Reading the interface between a minibinder and a YbaY family lipoprotein

The target is a YbaY family lipoprotein, or possibly one domain of it: MRSFLAPLVMIPALMAAACTTSPEPSSDTTEVRVTATYRERIMLPPGHTLTVRIEDVSRADAPSRVLAETRQPLDGRAPPYAVTLSVPNDEIDSRFEYAARAEIRDAAGALRFTTDTRHSVLTRGASNSADIVMVGVR

The starting binder is a helical protein of 73 residues: DEEFYEDLQELHRLLREDLDAFGRRYPEIFPRQLRKLAERVERGEASEEEIRDFFIWFAWLFAQYLKKLAERQ

Computed backbone of the complex, before any changes:
Amino acid sequence: MRSFLAPLVMIPALMAAACTTSPEPSSDTTEVRVTATYRERIMLPPGHTLTVRIEDVSRADAPSRVLAETRQPLDGRAPPYAVTLSVPNDEIDSRFEYAARAEIRDAAGALRFTTDTRHSVLTRGASNSADIVMVGVR
Amino acid sequence: DEEFYEDLQELHRLLREDLDAFGRRYPEIFPRQLRKLAERVERGEASEEEIRDFFIWFAWLFAQYLKKLAERQ
Repeated sequence: MRSFLAPLVMIPALMAAACTTSPEPSSDTTEVRVTATYRERIMLPPGHTLTVRIEDVSRADAPSRVLAETRQPLDGRAPPYAVTLSVPNDEIDSRFEYAARAEIRDAAGALRFTTDTRHSVLTRGASNSADIVMVGVR
Repeated sequence: DEEFYEDLQELHRLLREDLDAFGRRYPEIFPRQLRKLAERVERGEASEEEIRDFFIWFAWLFAQYLKKLAERQ
């Protein structure tokens, strides 16, 4: 019975044996959960794409830098849309401000919905989640 | 247009829940909504995007219906 515990705990055993050099574990990222919606009573047909980004917005006089991005087809699904982005911890600097943004584009790439308010995440007391109500673009 | 939104939601739901009901409702809903769109186009009240989205929706719904029918056999 005691022999079952030693060999089959293989991942802890491998971690003990391999815990010698490189710290490349999955805990090197921070997850940001984003829920994006819109208030318009409209069903967007297949071919629309949701893009969600985590951006460094610290410098007003420079383009924002994208830390993480996800794109997913909406496939005719109604909002809300929930996504999770993983941000490498070495990209997060506590001195900087980061924000989540969401947008929806149609099949031709035309912007249909965008984020018009800042949704701070990660630093300066902000949580690791954002609830975004997007606005329609004419 | 609230009726258009509700009609699309119903057809989308019926694809998942009741394929035979979809087959009965689609030929009632599509011609009605097409006539409404045509009237808006004649009045200059329909955008190119609105027209494109309309036909994408109804073509996709019918294609999914046919695919599901083929899978039942």

The site is mostly loops. It includes the target's stretch from Arg41 to Pro46, a neighboring loop around Gly76, and a charged patch formed by Asp106 and the strand residue Arg112. The binder meets it with helices 1 and 3. All structures and binding effects here are computed estimates that only experiments could confirm. Each variant is made from, and compared with, the best design so far, called the parent.

Problem. In binder helix 3, Arg52 forms a salt bridge with target Asp106, while Asp53 bridges to target Arg112 and rests against Pro45. Imagine a version differing only by R52M/D53I. How would its predicted affinity compare?

Solution. It is lower. Ile53 still touches target Pro45, but Met52 finds no lasting partner. Both salt bridges are gone, which probably explains the loss.

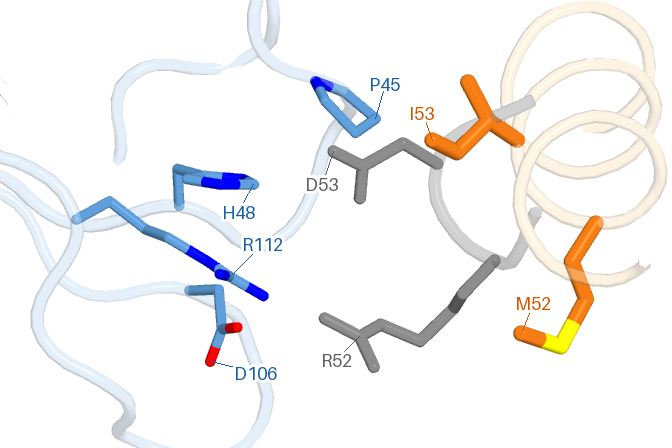
R52M/D53I, with old side chains in gray, new ones in orange, and target Pro45, His48, Asp106 and Arg112 in blue. Dashes in these pictures mark polar contacts in a single prediction; the description keeps to bonds found in a majority of the models.

Problem. Binder Tyr5, in helix 1, lies against target Arg41, Ile42 and Met43. Binder Glu49, in helix 3, pairs with target Arg112 but sits near the like charge of Asp106. Up, down or flat: predicted binding after Y5W/E49W?

Solution. Flat. Trp5 touches only target Met43, and Trp49 leans on Arg112. Relief from charge repulsion may offset the lost contacts.

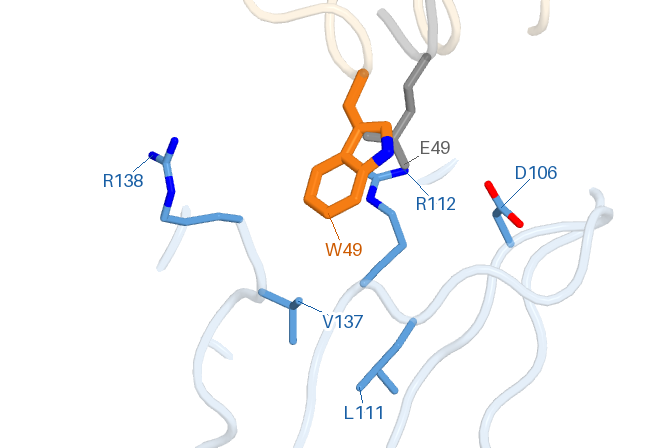
E49W beside target Asp106, Arg112 and Arg138.

Problem. Return to binder Arg52 and Asp53, the partners of target Asp106 and Arg112. Would ordering R52K/D53Q be expected to give a better binder?

Solution. No, a worse one. Lys52 keeps the positive charge but makes no consistent contact, and neutral Gln53 retains only target Pro45. Polarity alone seems a poor replacement for the salt bridges.

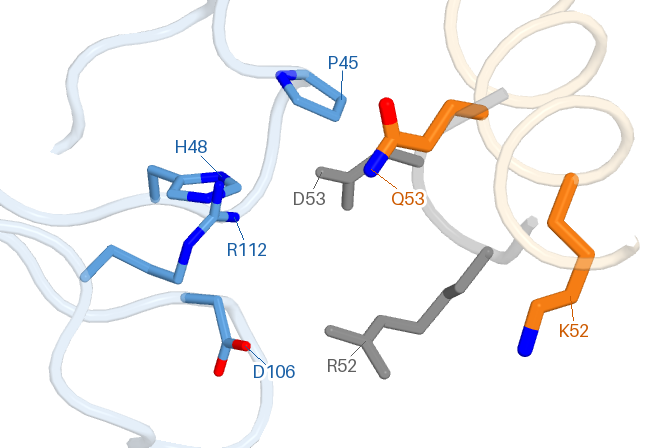
R52K/D53Q with target Pro45, Asp106 and Arg112.

Problem. What happens to predicted binding if the same salt-bridging pair becomes R52H/D53N?

Solution. It gets much weaker, and no reliable complex emerges. Asparagine has aspartate's shape without its charge, while histidine is short and mostly neutral. Lost charge pairing is plausible, though it does not explain the size of the drop.

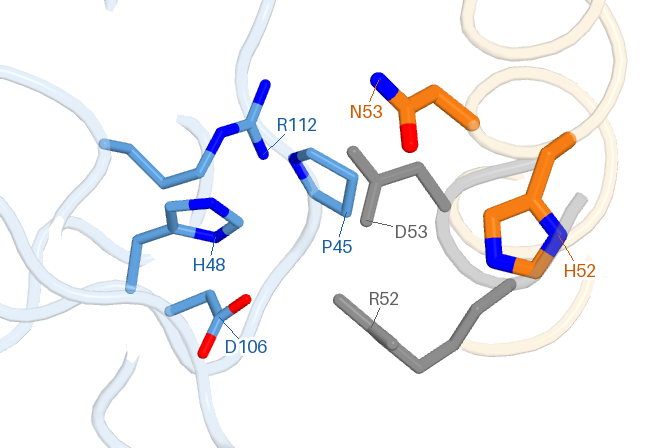
R52H/D53N with target Pro45, Asp106 and Arg112.

Problem. Binder Leu8, in helix 1, touches target Met43, and binder Ile56, in helix 3, touches target Pro45. How would modelled affinity compare after L8R/I56N?

Solution. It is far lower, with no dependable placement of the binder. Charged and polar groups probably suit these greasy neighbors badly, and either substitution could be responsible.

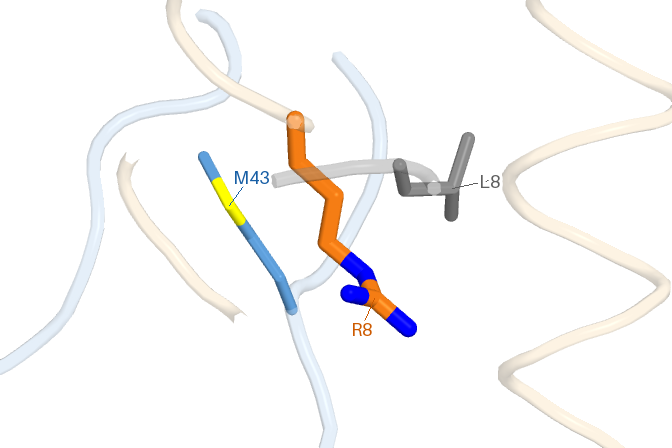
L8R next to target Met43.

Problem. Binder Leu8 meets target Met43, and binder Asp53 meets target Pro45 and Arg112. Is predicted binding up, down or flat after L8F/D53M?

Solution. Sharply down, and the binding mode becomes uncertain. Methionine cannot pair with the target's arginine, and phenylalanine may be too bulky for leucine's place.

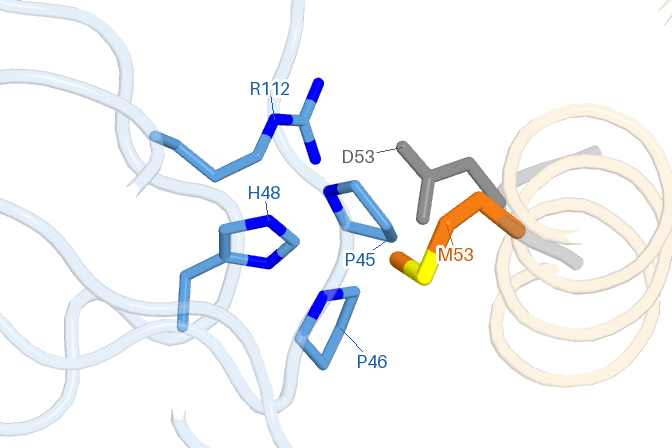
D53M, overlaid on the earlier design's pose, with target Pro45, Pro46 and Arg112.

Problem. In binder helix 3, Ile56 and Trp60 cover target Pro45 and Pro46 respectively. Would I56W/W60L be predicted to give a better binder?

Solution. No, a much worse one, without a trustworthy structure of the complex. Both positions remain hydrophobic, so moving the bulk one helical turn probably spoils the fit against the rigid prolines.

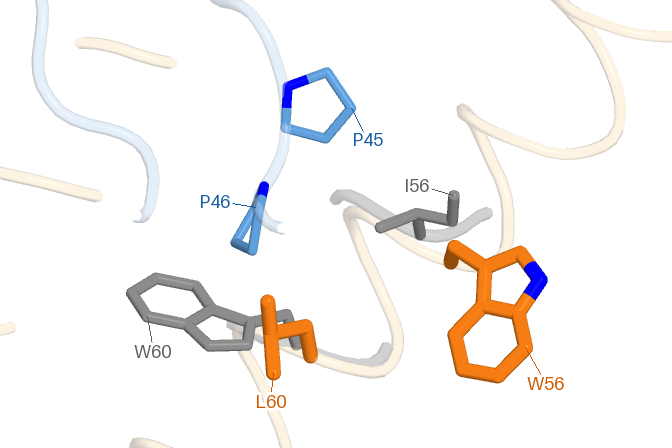
I56W/W60L, overlaid on the earlier design's pose, with target Pro45 and Pro46.

Problem. Binder Trp57, in helix 3, nestles among target Met43, Leu44, Pro45, Pro46 and Gly76, and hydrogen-bonds to the Met43 backbone. Binder Glu49 pairs with target Arg112. What happens to computed binding with E49Q/W57S?

Solution. It weakens greatly, leaving no convincing complex. Tiny, polar serine is the likelier culprit, since it cannot cover the surface that the ring did.

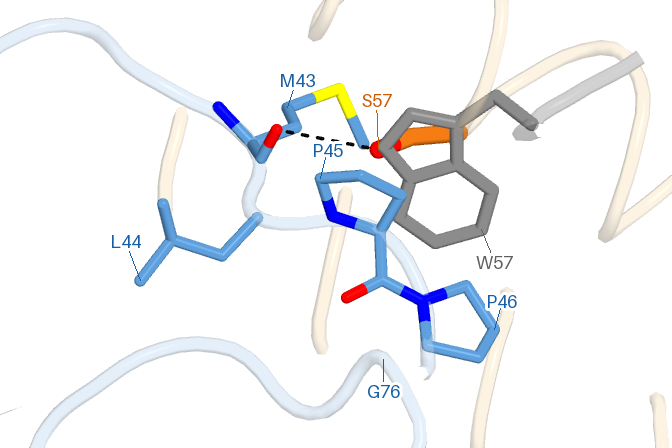
W57S among target Met43, Leu44, Pro45, Pro46 and Gly76.

Problem. Take binder Leu8, against target Met43, and binder Asp53, against target Pro45 and Arg112. Where does L8H/D53E leave predicted affinity?

Solution. Lower. His8 keeps target Met43, while Glu53 keeps its predecessor's contacts and adds Ile42. The binder shifts, however, and its Asp1 replaces Glu2 as the partner of target Arg41. The shift or histidine's polarity may be the cost.

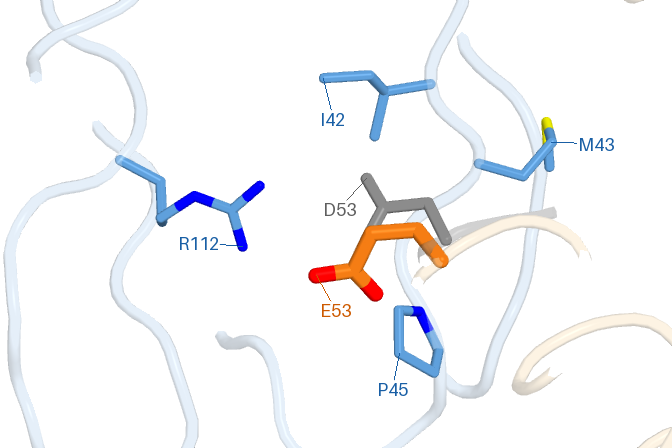
D53E, with the old binder overlaid on the new pose, near target Ile42, Pro45 and Arg112.

Problem. Binder Leu8 touches target Met43, and binder Glu49 lies between target Asp106 and Arg112. Up, down or flat: modelled binding after L8M/E49K?

Solution. Down. Met8 preserves the contact. Lys49 hydrogen-bonds to the backbone of target Arg138 but puts a positive charge beside Arg112, and that repulsion is a likely cause.

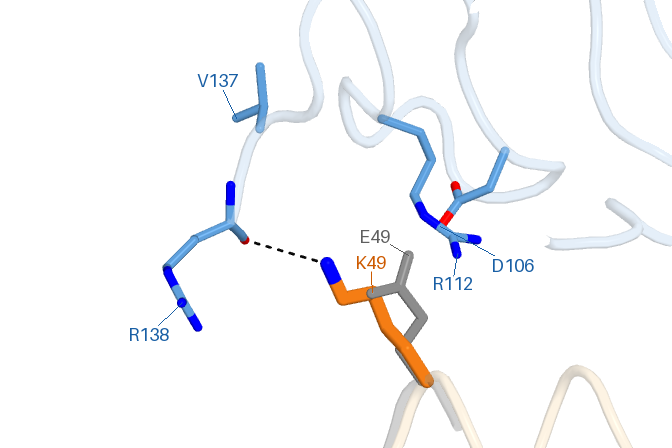
E49K with target Asp106, Arg112 and Arg138.

Problem. Neither binder Phe4, in helix 1, nor binder Ser47, in a loop, holds a lasting contact with the target. Would ordering F4E/S47T be expected to give a better binder?

Solution. Yes, and this variant becomes the parent. Neither new residue engages the target steadily, although binder His12 moves from target Met43 to Gly76. The contacts do not explain the gain.

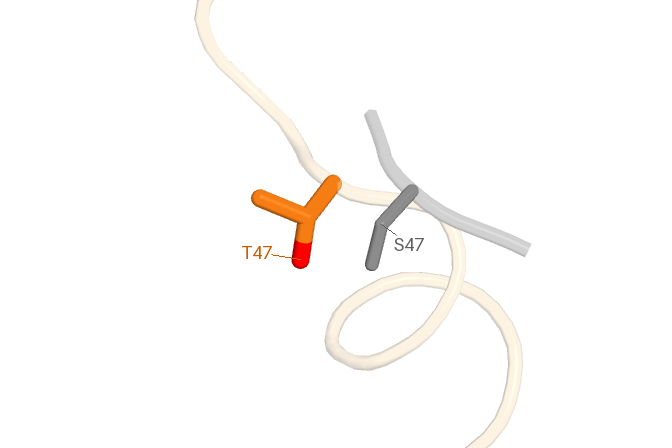
S47T, with no target residue near enough to be drawn.

Problem. In the new parent, binder Glu49 and Asp53 both pair with target Arg112, and Asp53 also touches Pro45. What happens to predicted binding with E49I/D53L?

Solution. It gets far weaker, with no reliable arrangement of the two proteins. Hydrophobic replacements presumably leave the target's arginine without a countercharge.

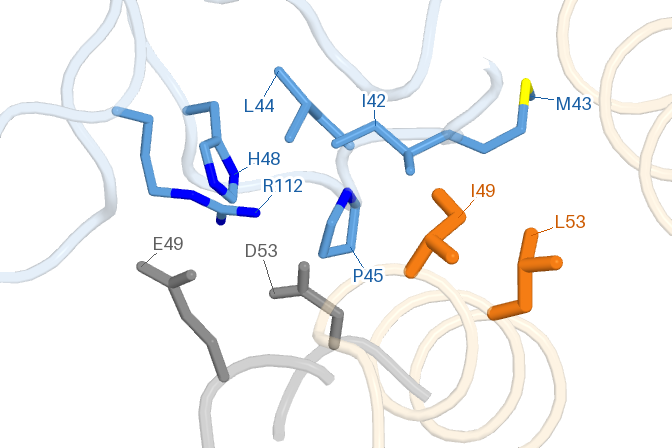
E49I/D53L, overlaid on the earlier design's pose, with target Pro45, His48 and Arg112.

Problem. Binder Tyr5 covers target Arg41 to Met43, and binder Trp57 spans target Met43 to Pro46 and Gly76. Imagine Y5M/W57L. How would computed affinity compare?

Solution. It is lower. Met5 touches target Met43 and Ala78, while Leu57 keeps just Met43 and Gly76 and cannot form the hydrogen bond. Binder Glu2 also loses its bridge to target Arg41. Removing both rings may loosen the hold on this loop.

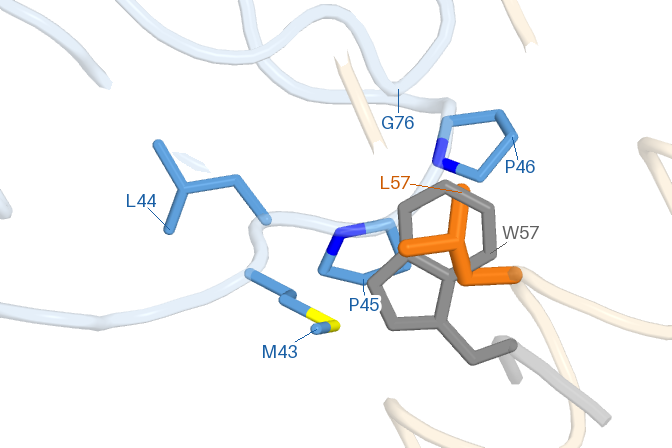
W57L among target Met43, Leu44, Pro45, Pro46 and Gly76.

Problem. Binder His12, in helix 1, touches target Gly76 and hydrogen-bonds to its backbone, a residue that binder Trp57 also reaches from its place along Met43 to Pro46. Is predicted binding up, down or flat after H12Q/W57L?

Solution. Flat. Gln12 keeps its hydrogen bond and adds target Met43, Leu57 touches Met43 and Pro45, and binder Ile56 gains Pro46. Leucine can apparently serve at 57 in some company, perhaps because neighbors compensate.

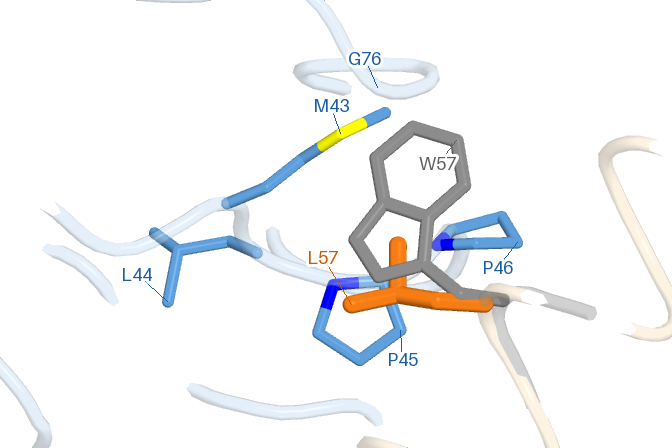
W57L beside target Met43 to Pro46 and Gly76.

Problem. Binder Asp53 and Ile56 both touch target Pro45, and Asp53 pairs with Arg112. Would D53E/I56V be expected to give a better binder?

Solution. No, an equivalent one. Glu53 and Val56 retain those contacts, although binder Glu49 lets go of target Arg112. An acid at 53 and a compact hydrophobe at 56 appear sufficient here.

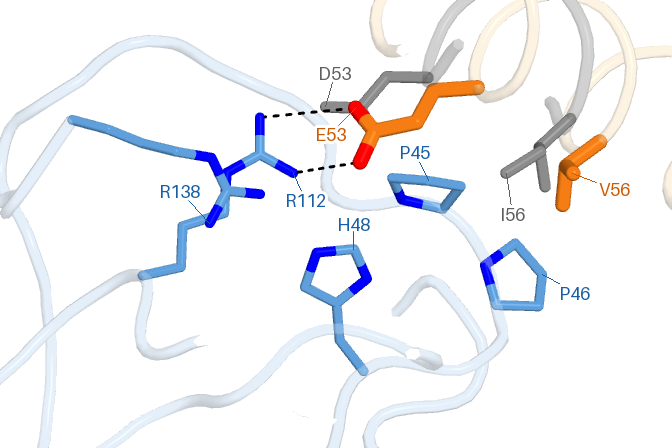
D53E/I56V with target Pro45, Pro46 and Arg112.

Problem. Binder Glu2, in helix 1, bridges to target Arg41, and binder Glu49 to target Arg112. What happens to modelled binding with E2Q/E49Q?

Solution. It is roughly unchanged. Gln2 hydrogen-bonds to target Arg41, and Gln49 still rests against Arg112. These charges seem dispensable, which also points to W57S as the main problem in E49Q/W57S.

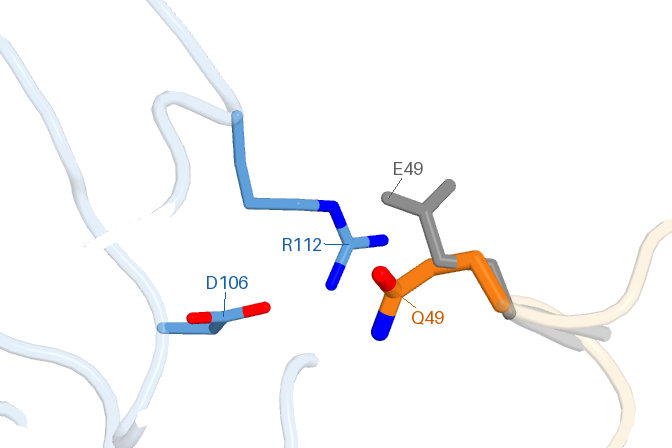
E49Q near target Asp106 and Arg112.

Problem. Binder Asp53 meets target Pro45 and Arg112, and binder Trp57 lines the Met43 loop. How would predicted affinity compare after D53E/W57V?

Solution. It is lower. Glu53 keeps the salt bridge, though binder Glu49 loses its own. Val57 reaches only target Pro45. Since D53E is tolerated alongside I56V, valine's small size is the likelier cause.

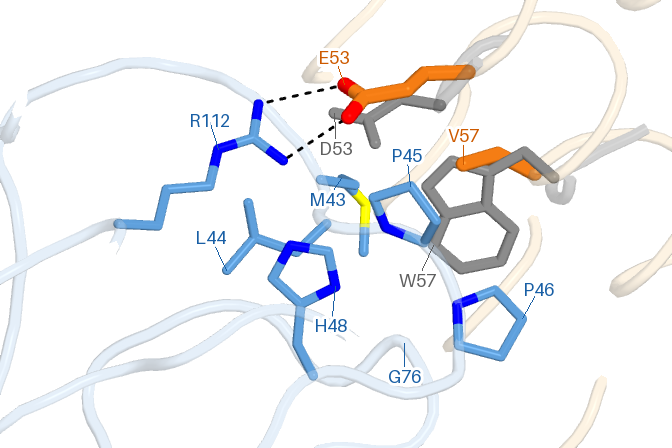
D53E/W57V with target Met43, Pro45, Pro46, Gly76 and Arg112.

Problem. In binder helix 1, Tyr5 lies on target Arg41, Ile42 and Met43, and Gln9 touches Met43. Up, down or flat: predicted binding after Y5F/Q9K?

Solution. Up, so both substitutions are kept. Phe5 retains tyrosine's contacts and adds target Pro79, Lys9 stays against Met43, and binder His12 gains a hydrogen bond to the target's Asp75 backbone. A less polar ring may suit this spot, but the two substitutions' effects cannot be separated.

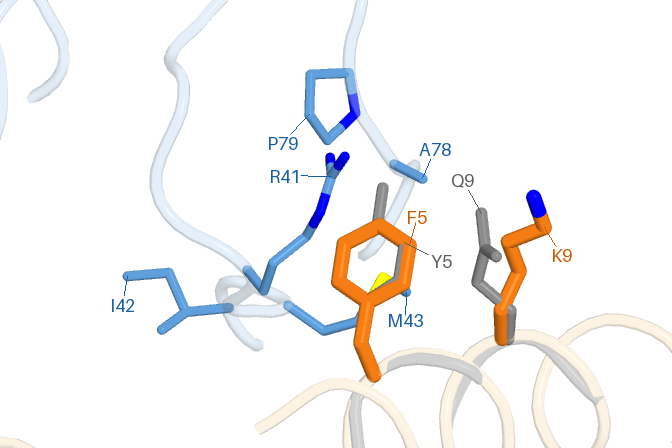
Y5F/Q9K, with the old binder overlaid on the new pose, near target Arg41, Ile42, Met43 and Pro79.

The best design overall carries F4E/Y5F/Q9K/S47T. It is predicted to bind far better than the start, with a confidently modelled interface: DEEEFEDLKELHRLLREDLDAFGRRYPEIFPRQLRKLAERVERGEATEEEIRDFFIWFAWLFAQYLKKLAERQ

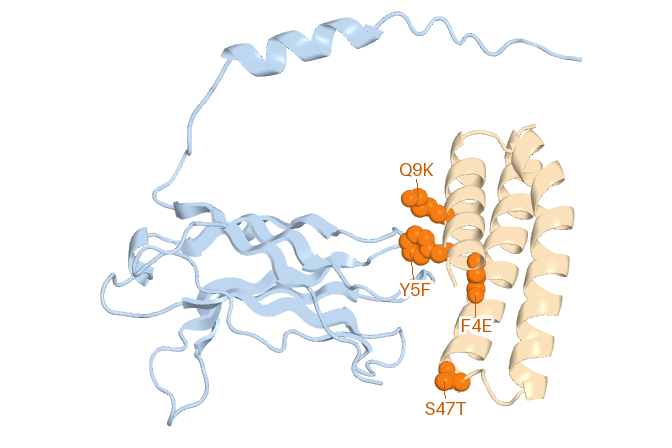
The final complex, with the target in pale blue, the binder in pale orange, and side chains that differ from the start as orange spheres.

The predictions favor close hydrophobic cover of the target's Met43 to Pro46 stretch. On the binder, that means an aromatic ring at 5, with phenylalanine in the best design, leucine at 8, isoleucine or valine at 56, and tryptophan at 57 and 60. Leucine at 57 is tolerated in one pairing, while variants with valine or serine there lose ground. At 12, histidine or glutamine can hydrogen-bond to the target's Gly76 backbone.

They also favor an acid at binder position 53, facing target Arg112, since every variant without one fares worse. Binder Arg52 is prudent to keep, though it is never changed separately from Asp53 and has no steady contact in the final model. Binder positions 2 and 49 accept neutral glutamine. Because substitutions come in pairs, individual blame remains an inference, but the predictions argue against a positive charge beside target Arg112, strongly polar groups at binder positions 8 and 56, and rearranging the bulk that covers the target's prolines.